# Reshaping a nanobody's CDR2 against PqqD

The starting design was a 114-residue nanobody that leaned its CDR2 against Streptomyces coenzyme PQQ synthesis protein D (PqqD). All structures and binding effects here were computed, and none was measured.

Target: MAFRLHRHVTAVTTDTGMVILDERTGGYFELNGTGSATLTALLNGASQEEAVHRLTAGTDATPAQAAADVNAFLADLARRGLGSLA

Starting nanobody: QVQLVESGGGLVQAEGSLRLSCLVSGDVPSLDGIGWYRQAPGKQREFVARIGTLDLISYADSVRGRFTISKDNSKKTLYLQMGSLQPEDTAVYYCRLESERTYWGQGTQVTVSS

Computed backbone of the complex, before any changes:
Amino acid sequence: MAFRLHRHVTAVTTDTGMVILDERTGGYFELNGTGSATLTALLNGASQEEAVHRLTAGTDATPAQAAADVNAFLADLARRGLGSLA
Amino acid sequence: QVQLVESGGGLVQAEGSLRLSCLVSGDVPSLDGIGWYRQAPGKQREFVARIGTLDLISYADSVRGRFTISKDNSKKTLYLQMGSLQPEDTAVYYCRLESERTYWGQGTQVTVSS
Repeated sequence: MAFRLHRHVTAVTTDTGMVILDERTGGYFELNGTGSATLTALLNGASQEEAVHRLTAGTDATPAQAAADVNAFLADLARRGLGSLA
Repeated sequence: QVQLVESGGGLVQAEGSLRLSCLVSGDVPSLDGIGWYRQAPGKQREFVARIGTLDLISYADSVRGRFTISKDNSKKTLYLQMGSLQPEDTAVYYCRLESERTYWGQGTQVTVSS
């Protein structure tokens, strides 16, 4: 199961992380640190399980906490109309 | 019990800066979903900025580039650095936390004179 941004949503890598622009609504979002790394991995084809593993390896989070964070993060993106699982 | 207390408001001239703080007291699982809203006289309360899970930050279009939201988890404090202030930014600014329920602060007045 892969996460994808919607067609009118663009992610642009920056020096400090990532910017997400929703061209349909004008919504503007910023990510840095683990958030930008997590989304970048998912957009490059990583599964949720792979994203959880990367988050666990890159932080002090337990696997259970990392899974909850990835799930909540994806839910937040979906709620804002930025993307969905495909 | 959870309480949100805003501070840092005041009177400032146009093009000036202010830094708002919101101290969260009580037991909350996280500050994910915390943010700022504002209400000008005669207007509806409007979104300003929010920090979500994995620090997904969003801004209202009207403040993008001028305001910066941040938080300090160890101090349980949310910040709003406001720059390039204009009279249209005059409002009561409220801290909001999305947790098991929605919590609001009592607000802090920001007044920008020309």

Numbering is sequential along each chain, without an antibody scheme. Binder Ile57 and Tyr59 made backbone hydrogen bonds with Glu30 and Tyr28 on a target strand. Binder Thr53 and Leu54 rested on the neighbouring helices, while Leu56 bridged strand and helix. Binder Arg50 formed a salt bridge with target Asp76.

## 1. Asparagine in place of Thr53, threonine in place of Ser58

This pair of swaps was a predicted setback. Asn53 kept threonine's contacts with target Ala72 and Phe73 but lost Asp69, while Thr58 lay on target Phe29 as serine had. Elsewhere the binder gained packing on target Phe73 and Glu30 and lost it on Arg80 and Gly35. Neither swap could be blamed alone, and the starting design remained the current lead.

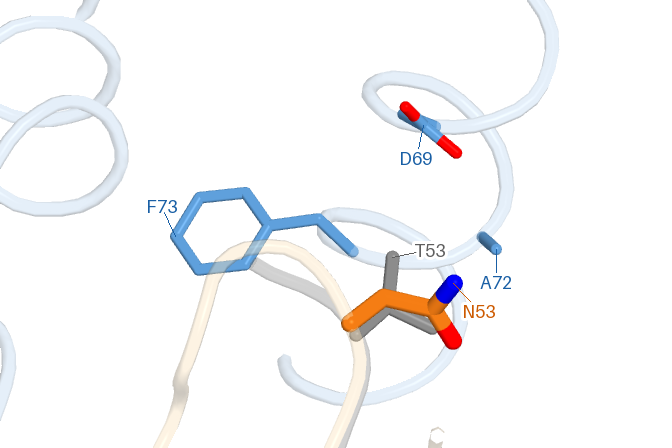
Asparagine (orange) in place of binder Thr53 (gray), with target Asp69, Ala72 and Phe73 (blue). Here and below, any dashes link polar atoms that lie close in one sampled model; a bond that most other predictions lack is treated as absent in the text.

## 2. Tryptophan in place of Leu54, asparagine in place of Ser58

The short version: likely better binding, according to the model. Leu54 had touched target Gly35, Thr38, Asp69 and Phe73. Trp54 kept these, reached Thr34, Leu55 and Val70, and hydrogen-bonded through its backbone to Asn32. Asn58 stayed on target Phe29. Binder Asp55 gained packing on target Asn32, while binder Thr53 and Tyr59 lost some of theirs.

The broad indole probably filled the space between the helices more completely, though the swaps were not separated. Both were carried forward in the current lead.

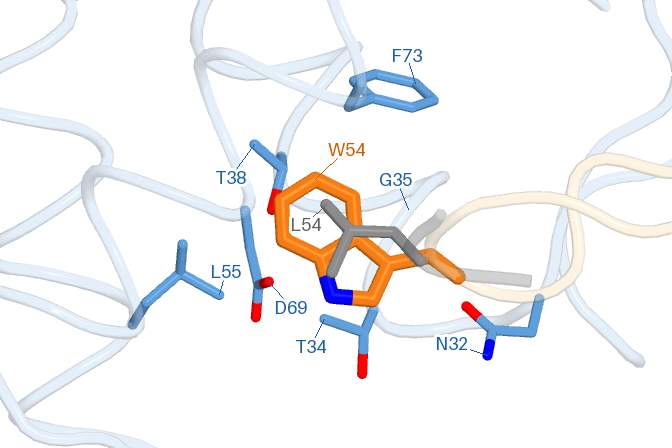
Tryptophan in place of Leu54, with target Asn32, Thr34, Thr38, Leu55 and Phe73.

## 3. Phenylalanine in place of Trp54, arginine in place of Leu56

With these swaps, the binder was expected to grip far more loosely than the current lead. No reliable pose emerged, leaving only the old contacts to reason from. Leu56 had sat against target Phe29, Leu31, Asp76 and Leu77, a mostly greasy patch where burying arginine could be costly. Phenylalanine may also have underfilled the tryptophan's site.

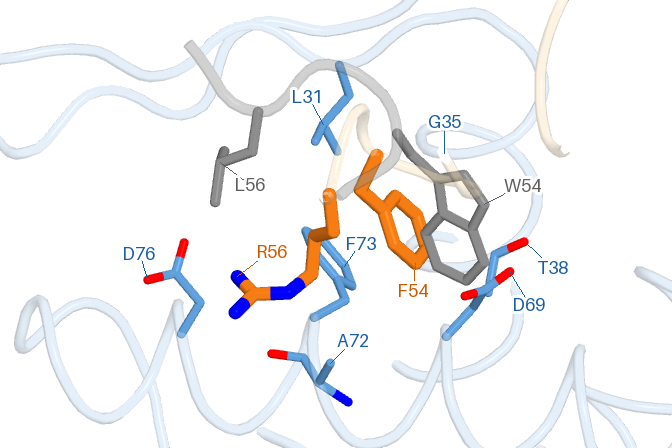
Phenylalanine in place of Trp54 and arginine in place of Leu56, with target Leu31, Thr38, Phe73 and Asp76.

## 4. Proline in place of Gly52, glutamine in place of Leu56

These swaps were a large computed setback, and the binder could not be placed with confidence. Gly52 had only grazed target Asp76, but proline may have restricted the loop's backbone. Glutamine brought a polar amide to leucine's hydrophobic site. Either could have been responsible.

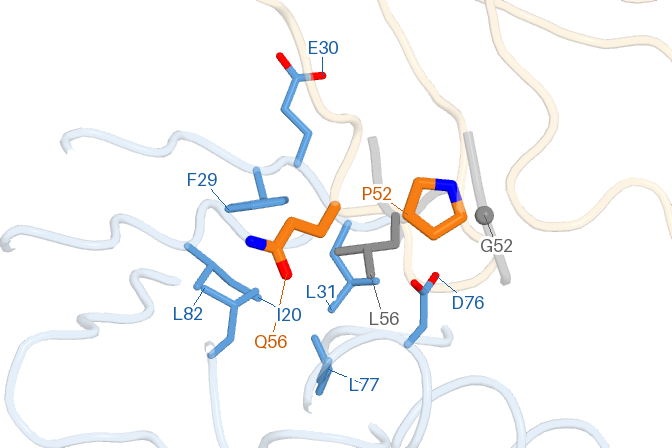
Proline in place of Gly52 and glutamine in place of Leu56, overlaid on the earlier pose, with target Phe29, Leu31, Asp76 and Leu77.

## 5. Tryptophan in place of Thr53, serine in place of Asn58

In brief, predicted binding was much worse, with no trustworthy pose. Thr53 had rested on target Phe73, and Asn58 on Phe29. Serine had already been accommodated in the starting design, so suspicion fell on a second bulky ring directly beside binder Trp54.

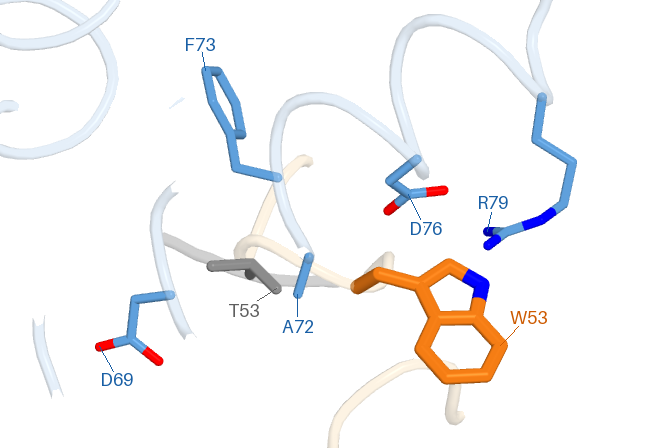
Tryptophan in place of Thr53, overlaid on the earlier pose, with target Asp69, Ala72 and Phe73.

## 6. Isoleucine in place of Leu56

Once this swap was made, the modelled grip was far looser than the current lead's. Leucine's fit against target Phe29, Leu31 and Leu77 gave way to an uncertain pose. Isoleucine is the same size and similarly greasy but branches nearer the backbone, suggesting that this site was sensitive to shape.

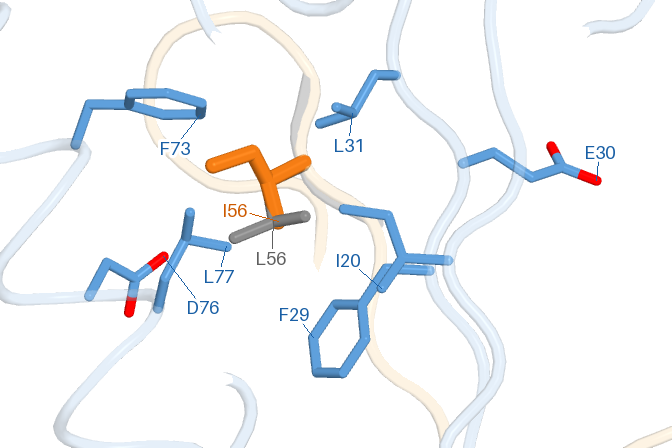
Isoleucine in place of Leu56, with target Phe29, Leu31 and Leu77.

## 7. Tyrosine in place of Ile57

Tyrosine here was predicted to be a major setback, and no dependable complex emerged. Ile57 had paired with target Glu30 through its backbone, which tyrosine could also do, so the contacts did not explain the loss. Perhaps the beta-branched isoleucine helped keep that backbone extended.

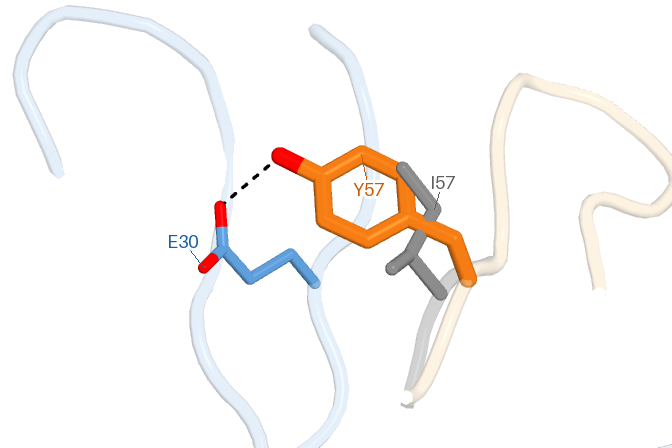
Tyrosine in place of Ile57, with target Glu30.

## 8. Leucine in place of Thr53

The short version for leucine: better predicted binding. In the current lead, Thr53 had touched only target Phe73, whereas Leu53 also reached Asp69. The longer aliphatic side chain probably covered more of the helix face. The credit belonged to this swap alone, and the design became the current lead.

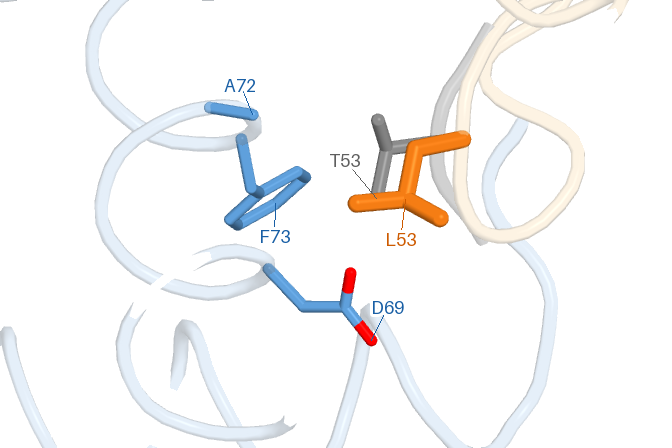
Leucine in place of Thr53, with target Asp69, Ala72 and Phe73.

## 9. Leucine in place of Trp54, phenylalanine in place of Leu56

After these swaps, the binder was expected to hold much more weakly than the current lead, and its placement was unresolved. Leucine presumably gave up the indole's reach to target Thr34, Leu55 and Val70. Still, the starting design had docked with Leu54, so a ring crowding target Phe29, Leu31 and Leu77 may have contributed.

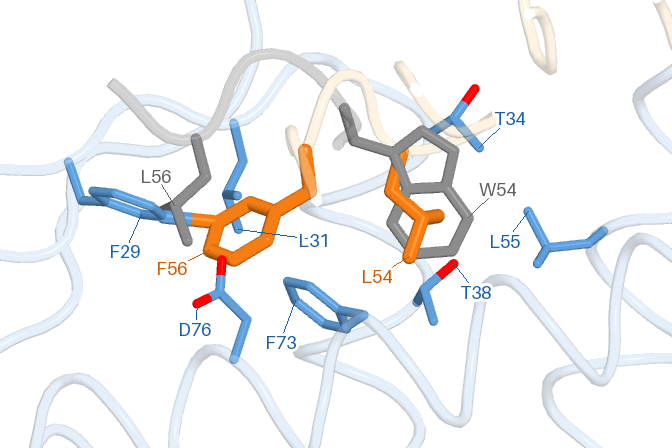
Leucine in place of Trp54 and phenylalanine in place of Leu56, with target Phe29, Leu31, Thr38 and Phe73.

## 10. Alanine in place of Gly52, histidine in place of Tyr59

This pair was a predicted improvement. Ala52 only brushed target Asp76, as glycine had, and His59 kept tyrosine's faint contact with target Tyr28 but not Glu30. Binder Asn58 gained a hydrogen bond to the Tyr28 backbone, while Leu53 slipped off target Phe73. The direct contacts explained little, so the loop may have settled slightly differently. Both swaps joined the current lead.

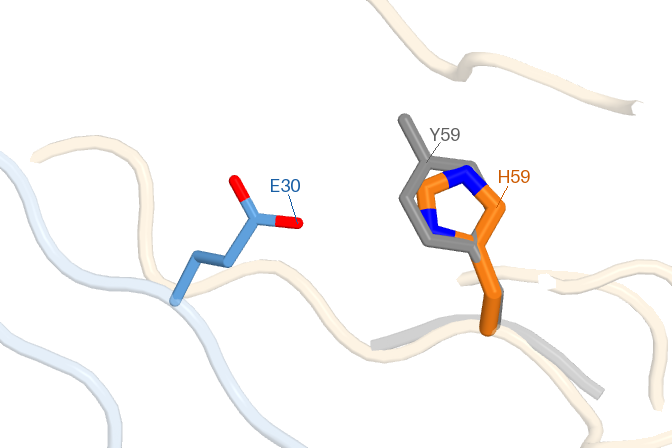
Histidine in place of Tyr59, with target Glu30.

## 11. Phenylalanine in place of Arg50, alanine in place of Leu56

In short, computed binding was far worse, without a credible pose. Arg50 had sat near the like charges of target Arg79 and Arg80, but removing that repulsion also sacrificed its salt bridge to Asp76. Alanine probably left a hollow against target Phe29, Leu31 and Leu77.

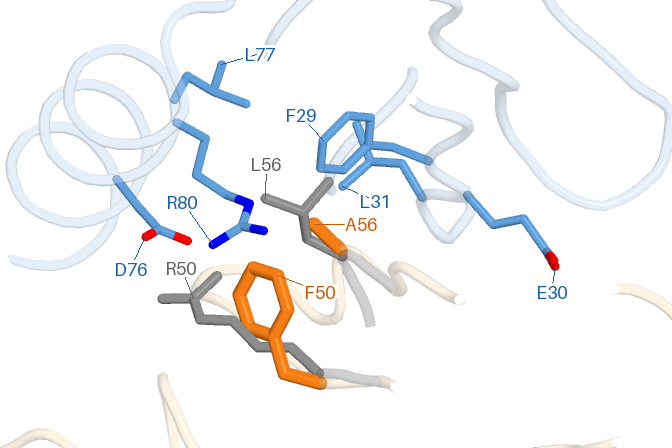
Phenylalanine in place of Arg50 and alanine in place of Leu56, overlaid on the earlier pose, with target Phe29, Leu31, Asp76 and Arg80.

## 12. Glutamine in place of Trp54, valine in place of Leu56

With both swaps made, the predicted grip was far weaker than the current lead's, and the docking was uncertain. Glutamine lacks the broad face that had met the target helices, and valine is shorter than leucine, so both sites may have been underfilled.

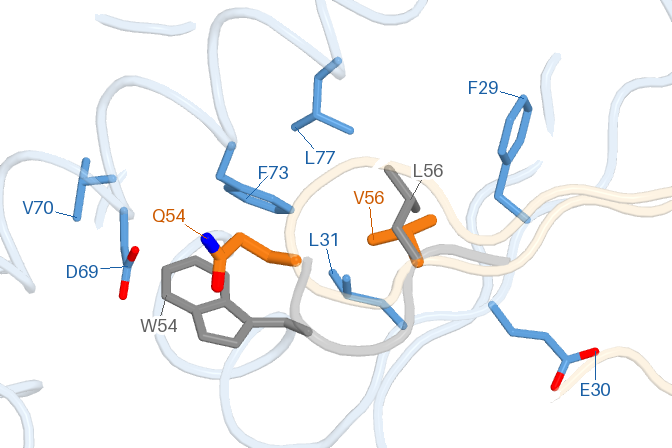
Glutamine in place of Trp54 and valine in place of Leu56, overlaid on the earlier pose, with target Phe29, Leu31, Val70 and Phe73.

## 13. Lysine in place of Arg50, arginine in place of Ala52

These swaps were a severe modelled setback that left no convincing pose. Lysine kept the charge but may have missed arginine's geometry with target Asp76. Arg52 added bulk and positive charge where alanine had skimmed Asp76, possibly drawing repulsion from target Arg79 and Arg80.

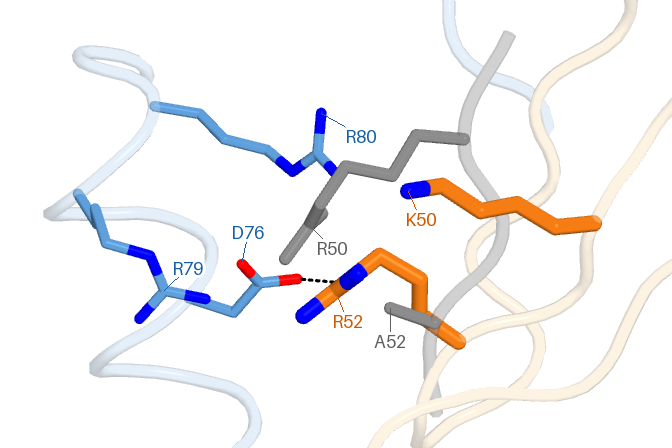
Lysine in place of Arg50 and arginine in place of Ala52, with target Asp76, Arg79 and Arg80.

## 14. Leucine in place of Ala52, phenylalanine in place of Leu53

The short version: much poorer predicted binding, with no settled placement. Ala52 had lain just against target Asp76, and Leu53 on Asp69. Enlarging both may have pushed the loop off that helix.

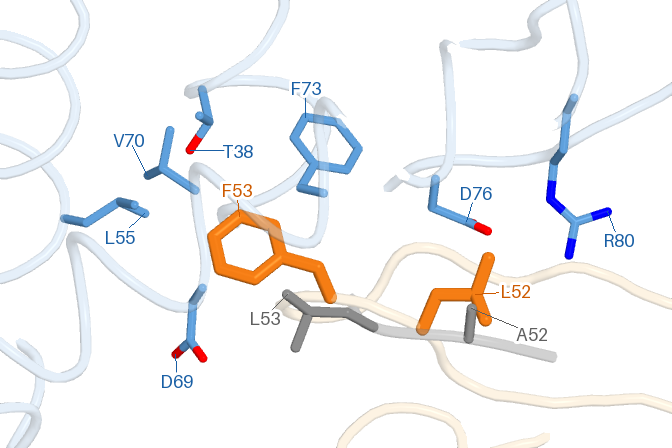
Leucine in place of Ala52 and phenylalanine in place of Leu53, with target Asp69, Phe73 and Asp76.

## 15. Histidine in place of both Leu53 and Trp54

With these histidines, the binder was expected to grip much less tightly than the current lead. Its pose was unreliable. Leu53 had touched target Asp69, and Trp54 had stretched from target Thr34 to Phe73. The more polar imidazoles probably could not replace that packing.

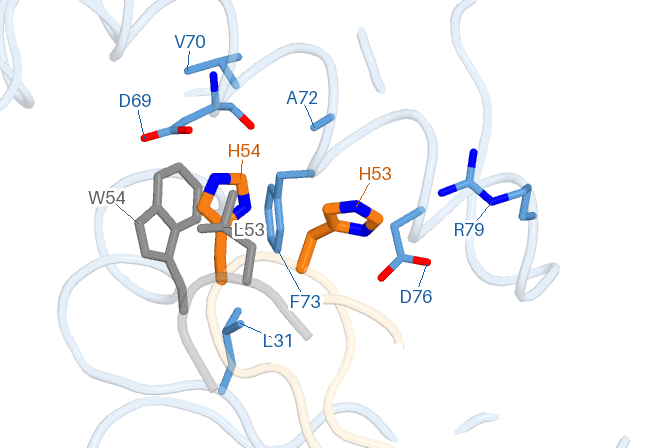
Histidine in place of Leu53 and Trp54, overlaid on the earlier pose, with target Asp69, Val70 and Phe73.

## 16. Phenylalanine in place of Leu56

This swap was a large predicted setback, with no well-defined complex. Even with binder Trp54 retained, a rigid ring apparently did not fit leucine's place among target Phe29, Leu31 and Leu77.

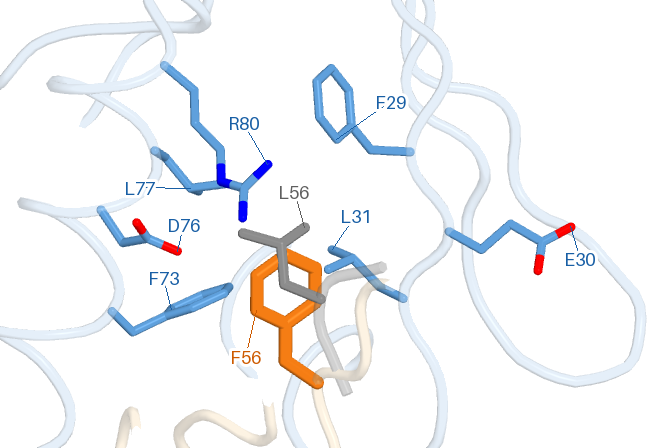
Phenylalanine in place of Leu56, with target Phe29, Leu31 and Leu77.

## What PqqD wants from a binder

Design 10 was the best overall, with a confidently modelled interface and far better predicted binding than the start. It carried the new residues Ala52, Leu53, Trp54, Asn58 and His59.

Final nanobody: QVQLVESGGGLVQAEGSLRLSCLVSGDVPSLDGIGWYRQAPGKQREFVARIALWDLINHADSVRGRFTISKDNSKKTLYLQMGSLQPEDTAVYYCRLESERTYWGQGTQVTVSS

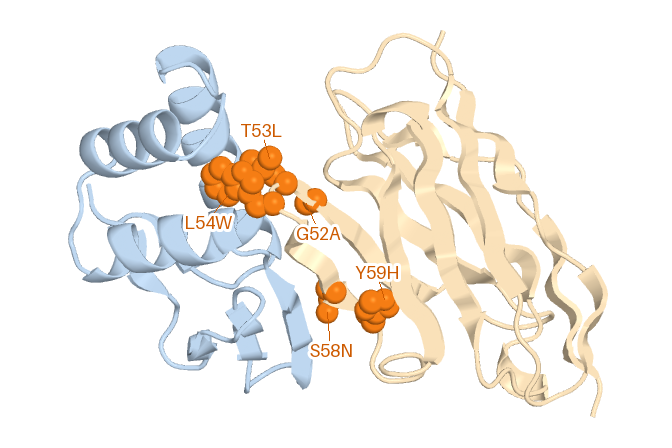
The final complex, with the target pale blue, the binder pale orange and side chains that differ from the start as orange spheres.

The predictions favored a hydrophobic core in CDR2: tryptophan at 54 between the target helices, leucine at 56 between strand and helix, and leucine at 53 on the helix face. Around it, binder Ile57 and Asn58 hydrogen-bonded to the target strand, Arg64 rested on target Tyr28, and Arg50 paired with target Asp76.

The clearest things to avoid were isoleucine or phenylalanine at binder position 56 and tyrosine at 57, each tested alone. Indeed, every design that replaced Leu56 fared far worse. The predictions also favored keeping Arg50 and Trp54, keeping position 52 to glycine or alanine, and avoiding aromatic rings at 53, though those lessons rested on paired swaps and were less certain.